# Designing an antibody against S100 calcium binding protein B

The starting design is an antibody Fv set against S100 calcium binding protein B from monotremes. Its light chain spans several target helices, with heavy-chain CDR-H3 alongside.

Target: MSDLEKAMITIIETFHNYSGREGDKFKLKKSELKELINNELSQFLGEIKEQETVDKVMDTLDADGDAQCDFQEFVVFISMITAACHEVREHE

Starting design: VH: EVQLVESGGGLVQPGGSLRLSCAASGYTISDYHMNWVRQAPGKGLEWVGDISPGSDRTNYNQNFKDRFTISRDKSKNTAYLQMNSLRAEDTAVYYCARGGGLPILLNTMVYWGQGTLVTVSS VL: DIQMTQSPSSLSASVGDRVTITCRASESNKKPNPLLFNWFQQKPGKAPKLLIYSAFFLHSGVPSRFSGSGSGTDFTLTISSLQPEDFATYYCHQIRSGTQAFGQGTKVEIK

Predicted complex (target, then binder):
Amino acid sequence: MSDLEKAMITIIETFHNYSGREGDKFKLKKSELKELINNELSQFLGEIKEQETVDKVMDTLDADGDAQCDFQEFVVFISMITAACHEVREHE
Amino acid sequence: EVQLVESGGGLVQPGGSLRLSCAASGYTISDYHMNWVRQAPGKGLEWVGDISPGSDRTNYNQNFKDRFTISRDKSKNTAYLQMNSLRAEDTAVYYCARGGGLPILLNTMVYWGQGTLVTVSS
Amino acid sequence: DIQMTQSPSSLSASVGDRVTITCRASESNKKPNPLLFNWFQQKPGKAPKLLIYSAFFLHSGVPSRFSGSGSGTDFTLTISSLQPEDFATYYCHQIRSGTQAFGQGTKVEIK
């Protein structure tokens, strides 16, 4: 398995590690999204401290208006982060 | 603590040249992007350009017809803005501004100097 | 060519009011990435200060009354309860293709 394929598996596993905790196993609620960002993406984005920040991020990701983030929406979020970091010409 | 101090501003005649300095302390200047931003009196912010970490690659606002050059001197921990062929419309406060440590903030303006005034009289 | 238009150009409001400033981004050939949009505050005679980065995230030390949002080409900065120290000019900002641009600014005056 290539490094790229391993990274894709990591994205899938990360989503399910947080979505599987409460409620719908296939969606992230706001608290799970906040925890995922703070534990897994804080070196890229910093930490979320304010509830309104979580609300605004979820509103942007939640295409169908159910206040939860499904896997497809999560992949879109990952692509936004990756593209933004690439645009600023620094990867860390 | 990160500090940036601009210097070298002053009165200059049209057609003249001036080199601004941005002295950095609290970090190594070549490890982060450095931006220059200017603000004409009573006007908004205008991005002038930047210099990248490590490689010293520069990018400039296309509105400056190669009259401005950004550089840095690692041994003095200082960035420079060389301005040539100055015009009255170049009268502004010039700021240097450093990017942040997070990947998403690397080419944003997190730390700012106090600014230095350049006046081109005519 | 990055073009950003802030609305309104100026506003006057009372302490405690909710204030919203809008920035519309124009892109020539692709959708903007909201994570490359930022908001700056500048008080008279002072250097600008980063408030919101990546459309949503409060920079360190920024009070929680500030928030940001973005969808498509429209980005907003909201001050939930305006304070006397919030008298300033606010600029939206975008990074794209190795260049950067600021909006024209919105001046907020306290009544």
């Amino acid at each position: 398995m290539s490094d790229l394929e391993k990274a894709m598996i990591t994205i899938i596993e990360t989503f399910h590690n947080y979505s599987g905790r409460e409620g719908d196993k296939f969606k992230l609620k706001k608290s799970e999204l906040k925890e995922l960002i703070n534990n897994e993406l804080s070196q890229f984005l910093g930490e979320i401290k304010e509830q309104e920040t979580v609300d605004k991020v979820m509103d942007t990701l939640d295409a169908d208006g159910d206040a939860q983030c499904d896997f497809q929406e999560f992949v879109v979020f990952i692509s936004m982060i990756t593209a933004a970091c690439h645009e600023v010409r620094e990867h860390e | 603590e990160v500090q940036l101090v601009e210097s070298g501003g002053g009165l200059v005649q049209p057609g003249g040249s001036l080199r601004l300095s941005c002295a950095a302390s609290g970090y190594t200047i070549s490890d982060y992007h450095m931006n220059w931003v200017r603000q004409a009196p009573g006007k908004g912010l205008e991005w002038v350009g930047d210099i990248s970490p490590g490689s010293d690659r520069t990018n400039y606002n296309q509105n400056f017809k190669d009259r401005f050059t950004i550089s840095r001197d690692k041994s003095k921990n200082t960035a420079y803005l060389q301005m040539n062929s100055l015009r009255a419309e170049d009268t502004a406060v010039y700021y240097c501004a450093r990017g942040g440590g997070l990947p998403i903030l690397l080419n944003t303006m997190v730390y700012w100097g106090q600014g230095t005034l350049v006046t081109v009289s005519s | 060519d990055i073009q950003m238009t802030q609305s309104p150009s100026s506003l006057s409001a009372s302490v405690g009011d909710r204030v919203t400033i809008t920035c519309r981004a124009s892109e020539s050939n692709k959708k903007p990435n909201p994570l490359l949009f930022n908001w700056f505050q500048q008080k008279p005679g002072k250097a600008p200060k980063l408030l919101i980065y990546s459309a949503f995230f409060l920079h360190s030390g920024v009070p929680s009354r500030f928030s940001g949002s973005g969808s498509g080409t429209d980005f907003t900065l909201t001050i939930s309860s305006l304070q006397p120290e919030d008298f300033a000019t606010y600029y939206c900002h975008q990074i794209r293709s190795g260049t950067q641009a600021f909006g024209q600014g919105t001046k907020v005056e306290i009544k």

Numbering runs sequentially along each chain. Residues marked heavy or light are the antibody's, and all others are the target's. Every structure and effect on binding here is computed, not measured. Each variant is compared with the baseline, the best design so far.

## CDR-L1, CDR-L3 and heavy position 102

Light N33 rests against M80 and hydrogen-bonds to its backbone, while the backbone of light S97 bonds to E87. Is the variant with light N33L and S97R predicted to lose affinity?

Result: No, predicted affinity is about preserved, and the baseline stays. The leucine moves to A83 and E87, the arginine keeps the backbone bond, and light R96 gains a salt bridge to E87. These gains may offset lost contacts with M80, V57 and T60.

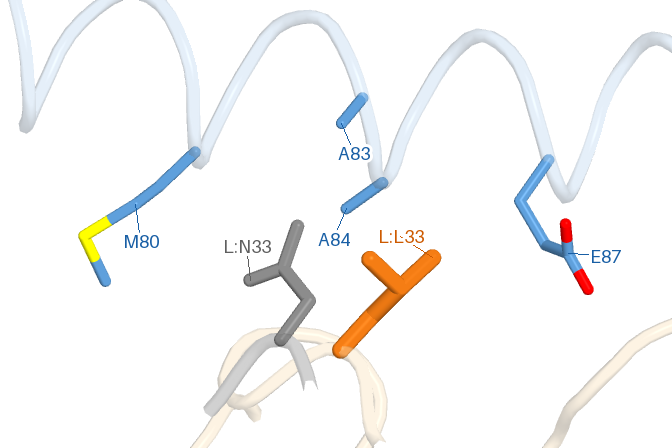
Light N33L near M80, A83 and E87, with the old side chain gray, the new one orange and target residues blue. Throughout, dashed lines are the polar contacts of just the one model drawn; the text goes by what most predictions agree on, which may be fewer bonds.

Light S97A alone removes the hydroxyl from that serine beside E87. How is this variant expected to bind compared with the baseline?

Result: Much as the baseline does, so the swap is not kept. Alanine lies against E87 and retains the hydrogen bond, which as a backbone interaction should not need the hydroxyl.

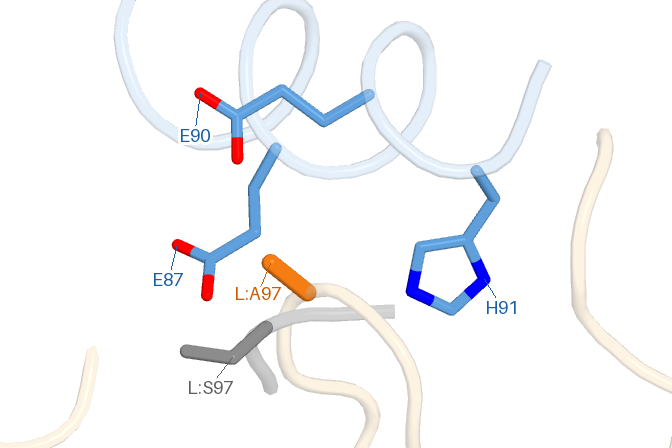
Light S97A beside E87, E90 and H91.

Heavy L102 sits against G46 in a target loop. True or false: heavy L102V would boost predicted affinity?

Result: False; predicted affinity goes down. Valine leaves G46 and only grazes Q43 and F44, although heavy I104 gains a backbone bond to F44. Branching so close to the main chain may suit this spot poorly.

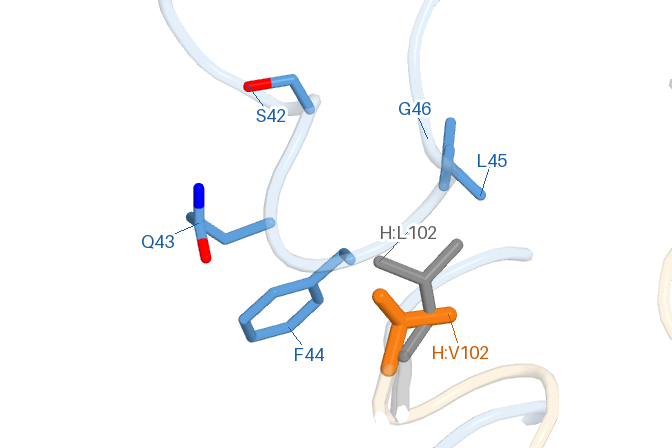
Heavy L102V beside Q43, F44 and G46.

## Light-chain aromatics and the CDR3 loops

Light Y53, a framework residue, covers L45 and hydrogen-bonds to its backbone. Light F56, in CDR-L2, lies across K56, V57 and T60. Is light Y53N with F56W predicted to enhance affinity, reduce it or be neutral?

Result: Affinity-reducing, as modelled. Tryptophan keeps the old contacts and adds a hydrogen bond to T60, but the short asparagine makes no lasting contact. Losing the hold on L45 is a plausible cause, though neither swap is isolated.

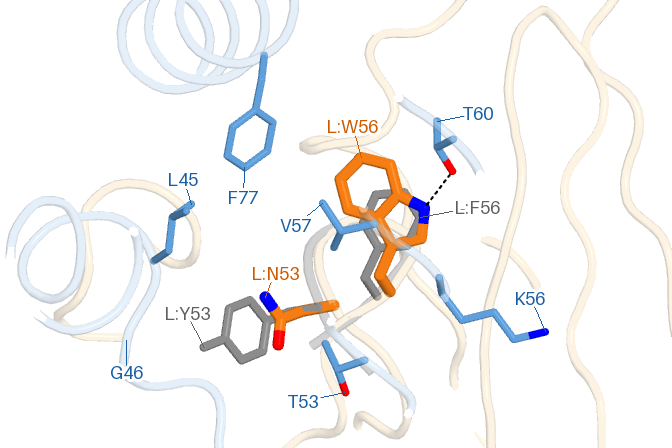
Light Y53N and F56W near L45, K56, V57 and T60.

Light R96, in CDR-L3, only brushes E87. Would the charge reversal light R96D improve predicted binding?

Result: No, it is a lateral change in the prediction and is not kept. Aspartate also just brushes E87, and light I95 comes to rest on that glutamate. Light position 96 is probably too loosely engaged for its charge to matter much.

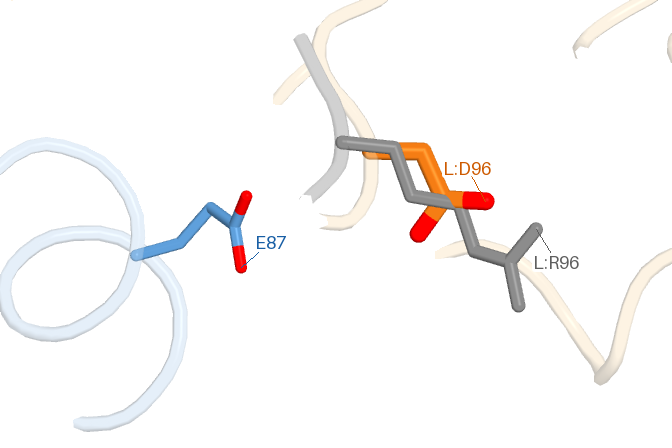
Light R96D beside E87.

Heavy L102G removes the side chain that meets G46. True or false: this variant is predicted to bind less well than the baseline?

Result: False; it is expected to bind about as well, and the baseline stands. Glycine scarcely touches Q43, but heavy P103 and I104 now reach C85. The leucine seems dispensable, perhaps because glycine lets the loop resettle where valine would constrain it.

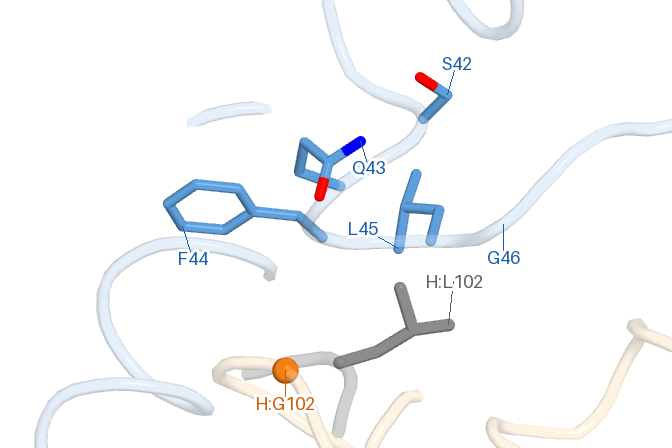
Heavy L102G beside Q43, F44 and G46.

Light Y53F removes the hydroxyl from the ring on L45, and light F56D replaces the ring on K56, V57 and T60 with an acid. Does the pair lose predicted affinity?

Result: Yes, the predicted loss is large, and no reliable pose emerges. Placing a charge against V57 and giving up the bond to L45 could both be costly, but there are no dependable contacts to check.

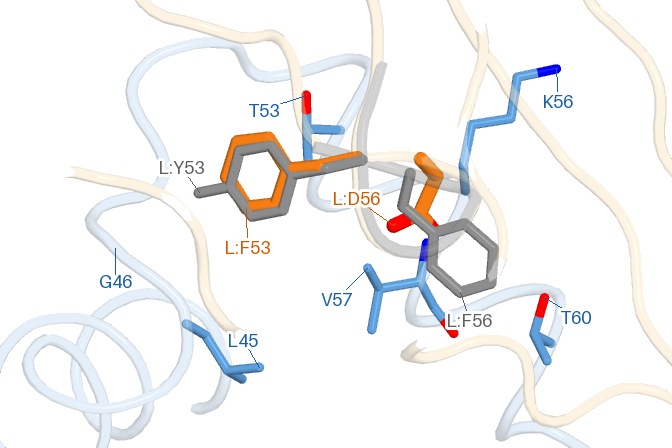
Light Y53F and F56D, laid onto the baseline's pose near L45, K56, V57 and T60.

Light F57, in CDR-L2, nestles against L45, I48 and V57, and light S97 bonds to E87 through its backbone. How should light F57V with S97I bind relative to the baseline?

Result: Far more weakly, by prediction, with the binder's placement left uncertain. Since light position 97 tolerates alanine, the smaller side chain on the hydrophobic patch is the likelier culprit, though isoleucine may contribute.

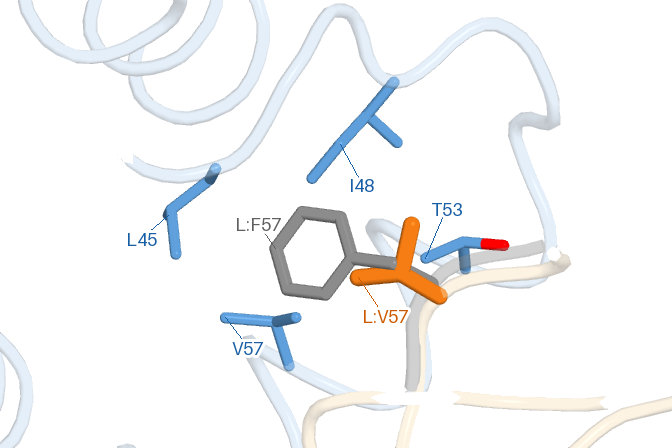
Light F57V near L45, I48 and V57.

Light F56L alone trades the ring over K56, V57 and T60 for a smaller aliphatic side chain. True or false: it would raise predicted affinity?

Result: False; predicted affinity falls steeply. Leucine keeps K56 and V57 but misses T60, light G70 loses its bond to T60, and light N33 stops packing against M80. Hydrophobicity alone seems insufficient, and this helix face probably needs a broad, flat ring.

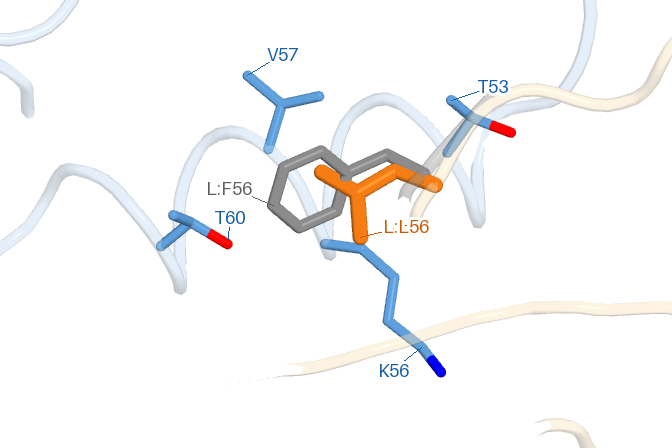
Light F56L against K56, V57 and T60.

Heavy L102 meets G46, and light Y53 both covers and bonds to L45. Is heavy L102Y with light Y53W expected to enhance affinity, reduce it or be neutral?

Result: Affinity-reducing in the prediction. The new tyrosine touches F44 as well as G46, while tryptophan stays on L45 without the hydrogen bond. Light F57 also shifts from V57 to T53. The missing bond may matter, but either swap could be responsible.

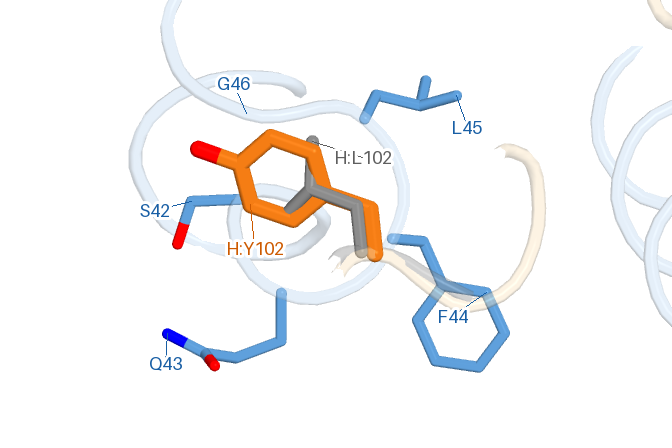
Heavy L102Y near F44, L45 and G46.

## The heavy-chain loops and their light-chain neighbours

Heavy L106, in CDR-H3, has no stable contact with the target. Would heavy L106R improve predicted binding?

Result: Yes, a predicted improvement, and this variant becomes the baseline. Arginine forms a salt bridge with E92, the target's C-terminal residue. Its length and positive charge apparently let a previously unused position engage the acidic tail.

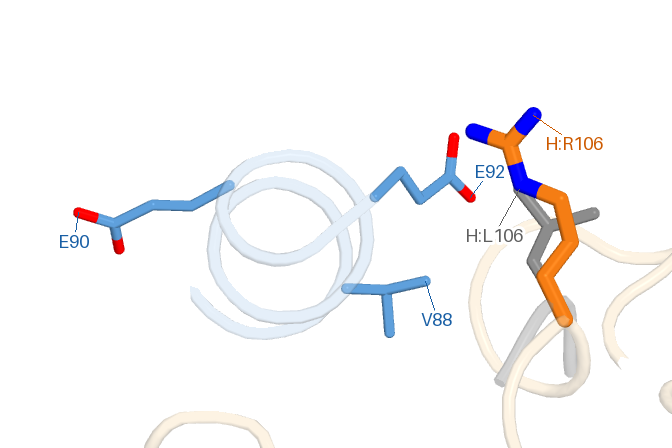
Heavy L106R near V88, E90 and E92.

In this baseline heavy I104 rests on A84, and light S97 still bonds to E87. True or false: with heavy I104Y and light S97Y, the binder is predicted to hold the target less well?

Result: True, predicted binding weakens. Light Y97 keeps the bond and leans on E87, but heavy Y104 leaves A84 and merely skims C85 and V88. The heavy R106 salt bridge disappears too. Tyrosine may fit poorly at heavy 104 and displace the loop, although the swaps cannot be separated.

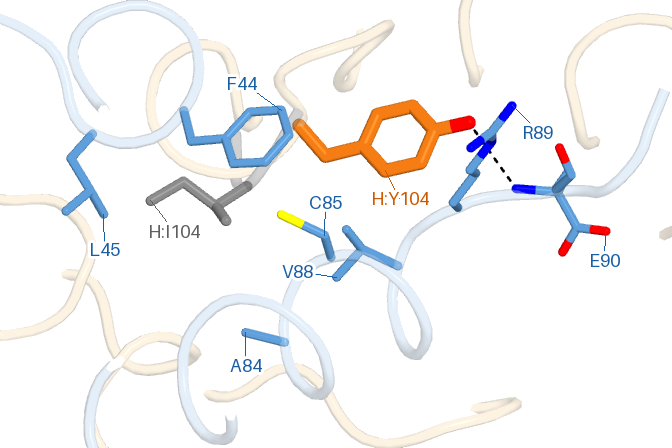
Heavy I104Y near A84, C85 and V88.

In CDR-H2, heavy S52 now lies against E92, and heavy P53 just reaches it. Does heavy S52N with P53R lose predicted affinity?

Result: No, it gains predicted affinity, and both swaps enter the baseline. The arginine settles against E92, the asparagine lightly touches H91 and E92, and heavy N107 gains a bond to the V88 backbone. More positive charge near the acidic tail is a plausible reason, but the credit belongs to the pair.

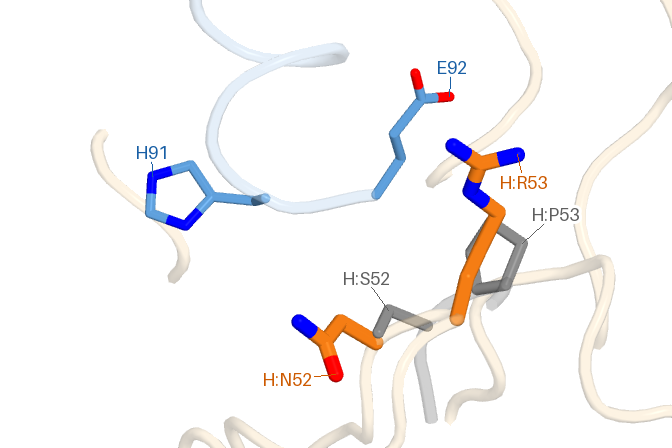
Heavy S52N and P53R beside H91 and E92.

Heavy H33, in CDR-H1, now hydrogen-bonds to the H91 backbone, and heavy R106 pairs with E92. How is heavy H33T with R106E expected to bind compared with the baseline?

Result: Much more weakly, as modelled. Threonine makes no lasting contact, and glutamate only grazes V88 and R89. Heavy R53, R57 and N107 also lose interactions, while heavy N52 and S55 pick up E90. Charge repulsion from the tail would fit, though the lost histidine may share the blame.

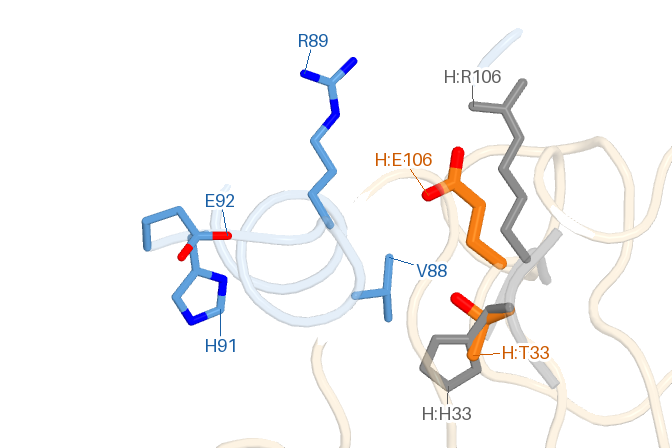
Heavy H33T and R106E near V88, R89, H91 and E92.

Light L35, in CDR-L1, contacts M80, I81 and A84, and light F56 covers K56, V57 and T60. True or false: light L35I with F56L would boost predicted affinity?

Result: False; predicted affinity drops sharply. Both new side chains keep the same partners, so their contacts do not explain the drop. Light G70 again loses its bond to T60, and heavy N107 its bond to V88. Light F56L is very costly alone, so this says little about L35I.

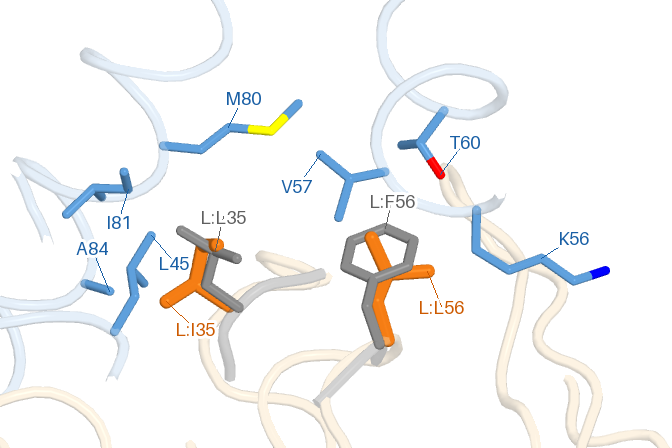
Light L35I and F56L near M80, I81, A84, K56, V57 and T60.

Heavy P103, in CDR-H3, sits against F44. Is heavy P103F predicted to enhance affinity, reduce it or be neutral?

Result: Affinity-enhancing by prediction, and the swap is carried forward. Phenylalanine keeps F44, extends to C85 and V88, and forms a backbone-to-backbone hydrogen bond with Q43. The ring probably fills nonpolar space between helices, and replacing proline also frees a backbone NH for bonding.

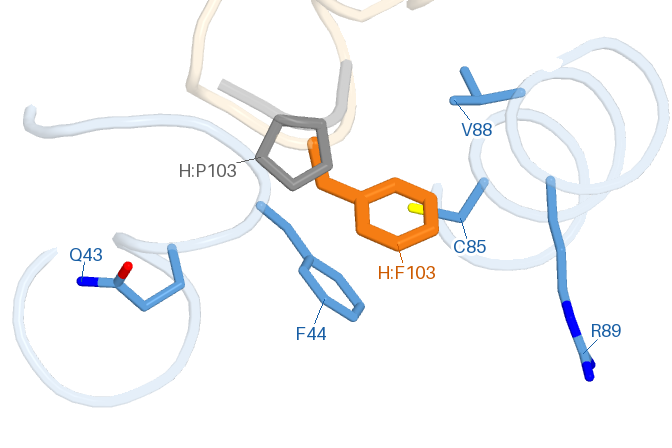
Heavy P103F among Q43, F44, C85 and V88.

Heavy I104 now contacts F44, L45 and A84 and bonds to F44 backbone to backbone. Light F56 remains on K56, V57 and T60. Would heavy I104F with light F56I improve predicted binding?

Result: No, a large predicted setback. Heavy F104 adds I81 and C85 but loses the backbone bond, light I56 misses T60, and heavy N107 lets go of V88. Removing the ring at light 56 could explain much of this, as with leucine, so heavy I104F cannot be judged separately.

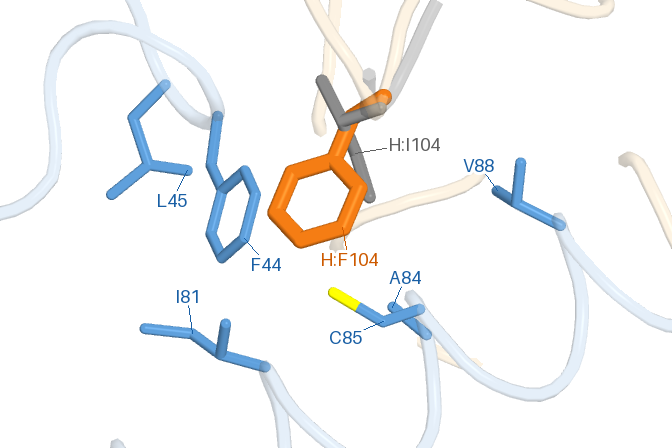
Heavy I104F near F44, L45, I81, A84 and C85.

## What this target wants

The best design carries heavy S52N, P53R, P103F and L106R, with the light chain unchanged. Its interface is confidently modelled, and it is predicted to bind far better than the start.

Final design: VH: EVQLVESGGGLVQPGGSLRLSCAASGYTISDYHMNWVRQAPGKGLEWVGDINRGSDRTNYNQNFKDRFTISRDKSKNTAYLQMNSLRAEDTAVYYCARGGGLFILRNTMVYWGQGTLVTVSS VL: DIQMTQSPSSLSASVGDRVTITCRASESNKKPNPLLFNWFQQKPGKAPKLLIYSAFFLHSGVPSRFSGSGSGTDFTLTISSLQPEDFATYYCHQIRSGTQAFGQGTKVEIK

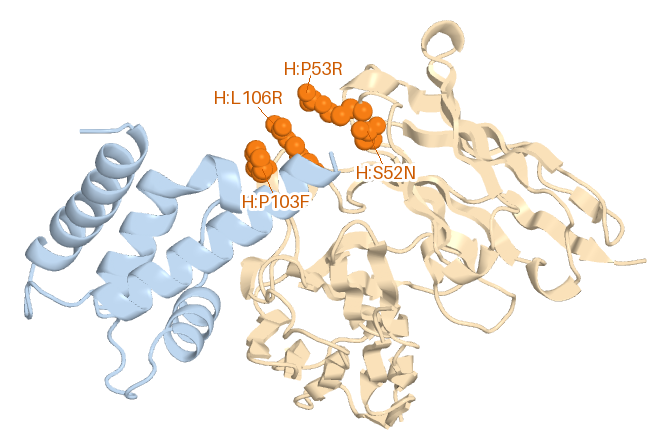
The final complex, with the target pale blue, the binder pale orange and side chains that differ from the start as orange spheres.

The predictions favor an aromatic ring at light 56, over K56, V57 and T60, and at heavy 103, against F44, C85 and V88. On weaker evidence from paired swaps, they favor keeping light F57 on L45 and I48, light Y53 with its bond to the L45 backbone, and aliphatic heavy I104 against F44, L45 and A84.

At the acidic tail they favor long, positive side chains. Heavy R106 and R53 both form salt bridges with E92 in the final model, and heavy N52, introduced with heavy R53, bonds to the E92 backbone.

Light 96 tolerates a charge reversal, light 97 accepts alanine, and heavy 102 accepts glycine. The predictions argue against valine at heavy 102, probably against an acid at heavy 106, and most firmly against giving up the ring at light 56.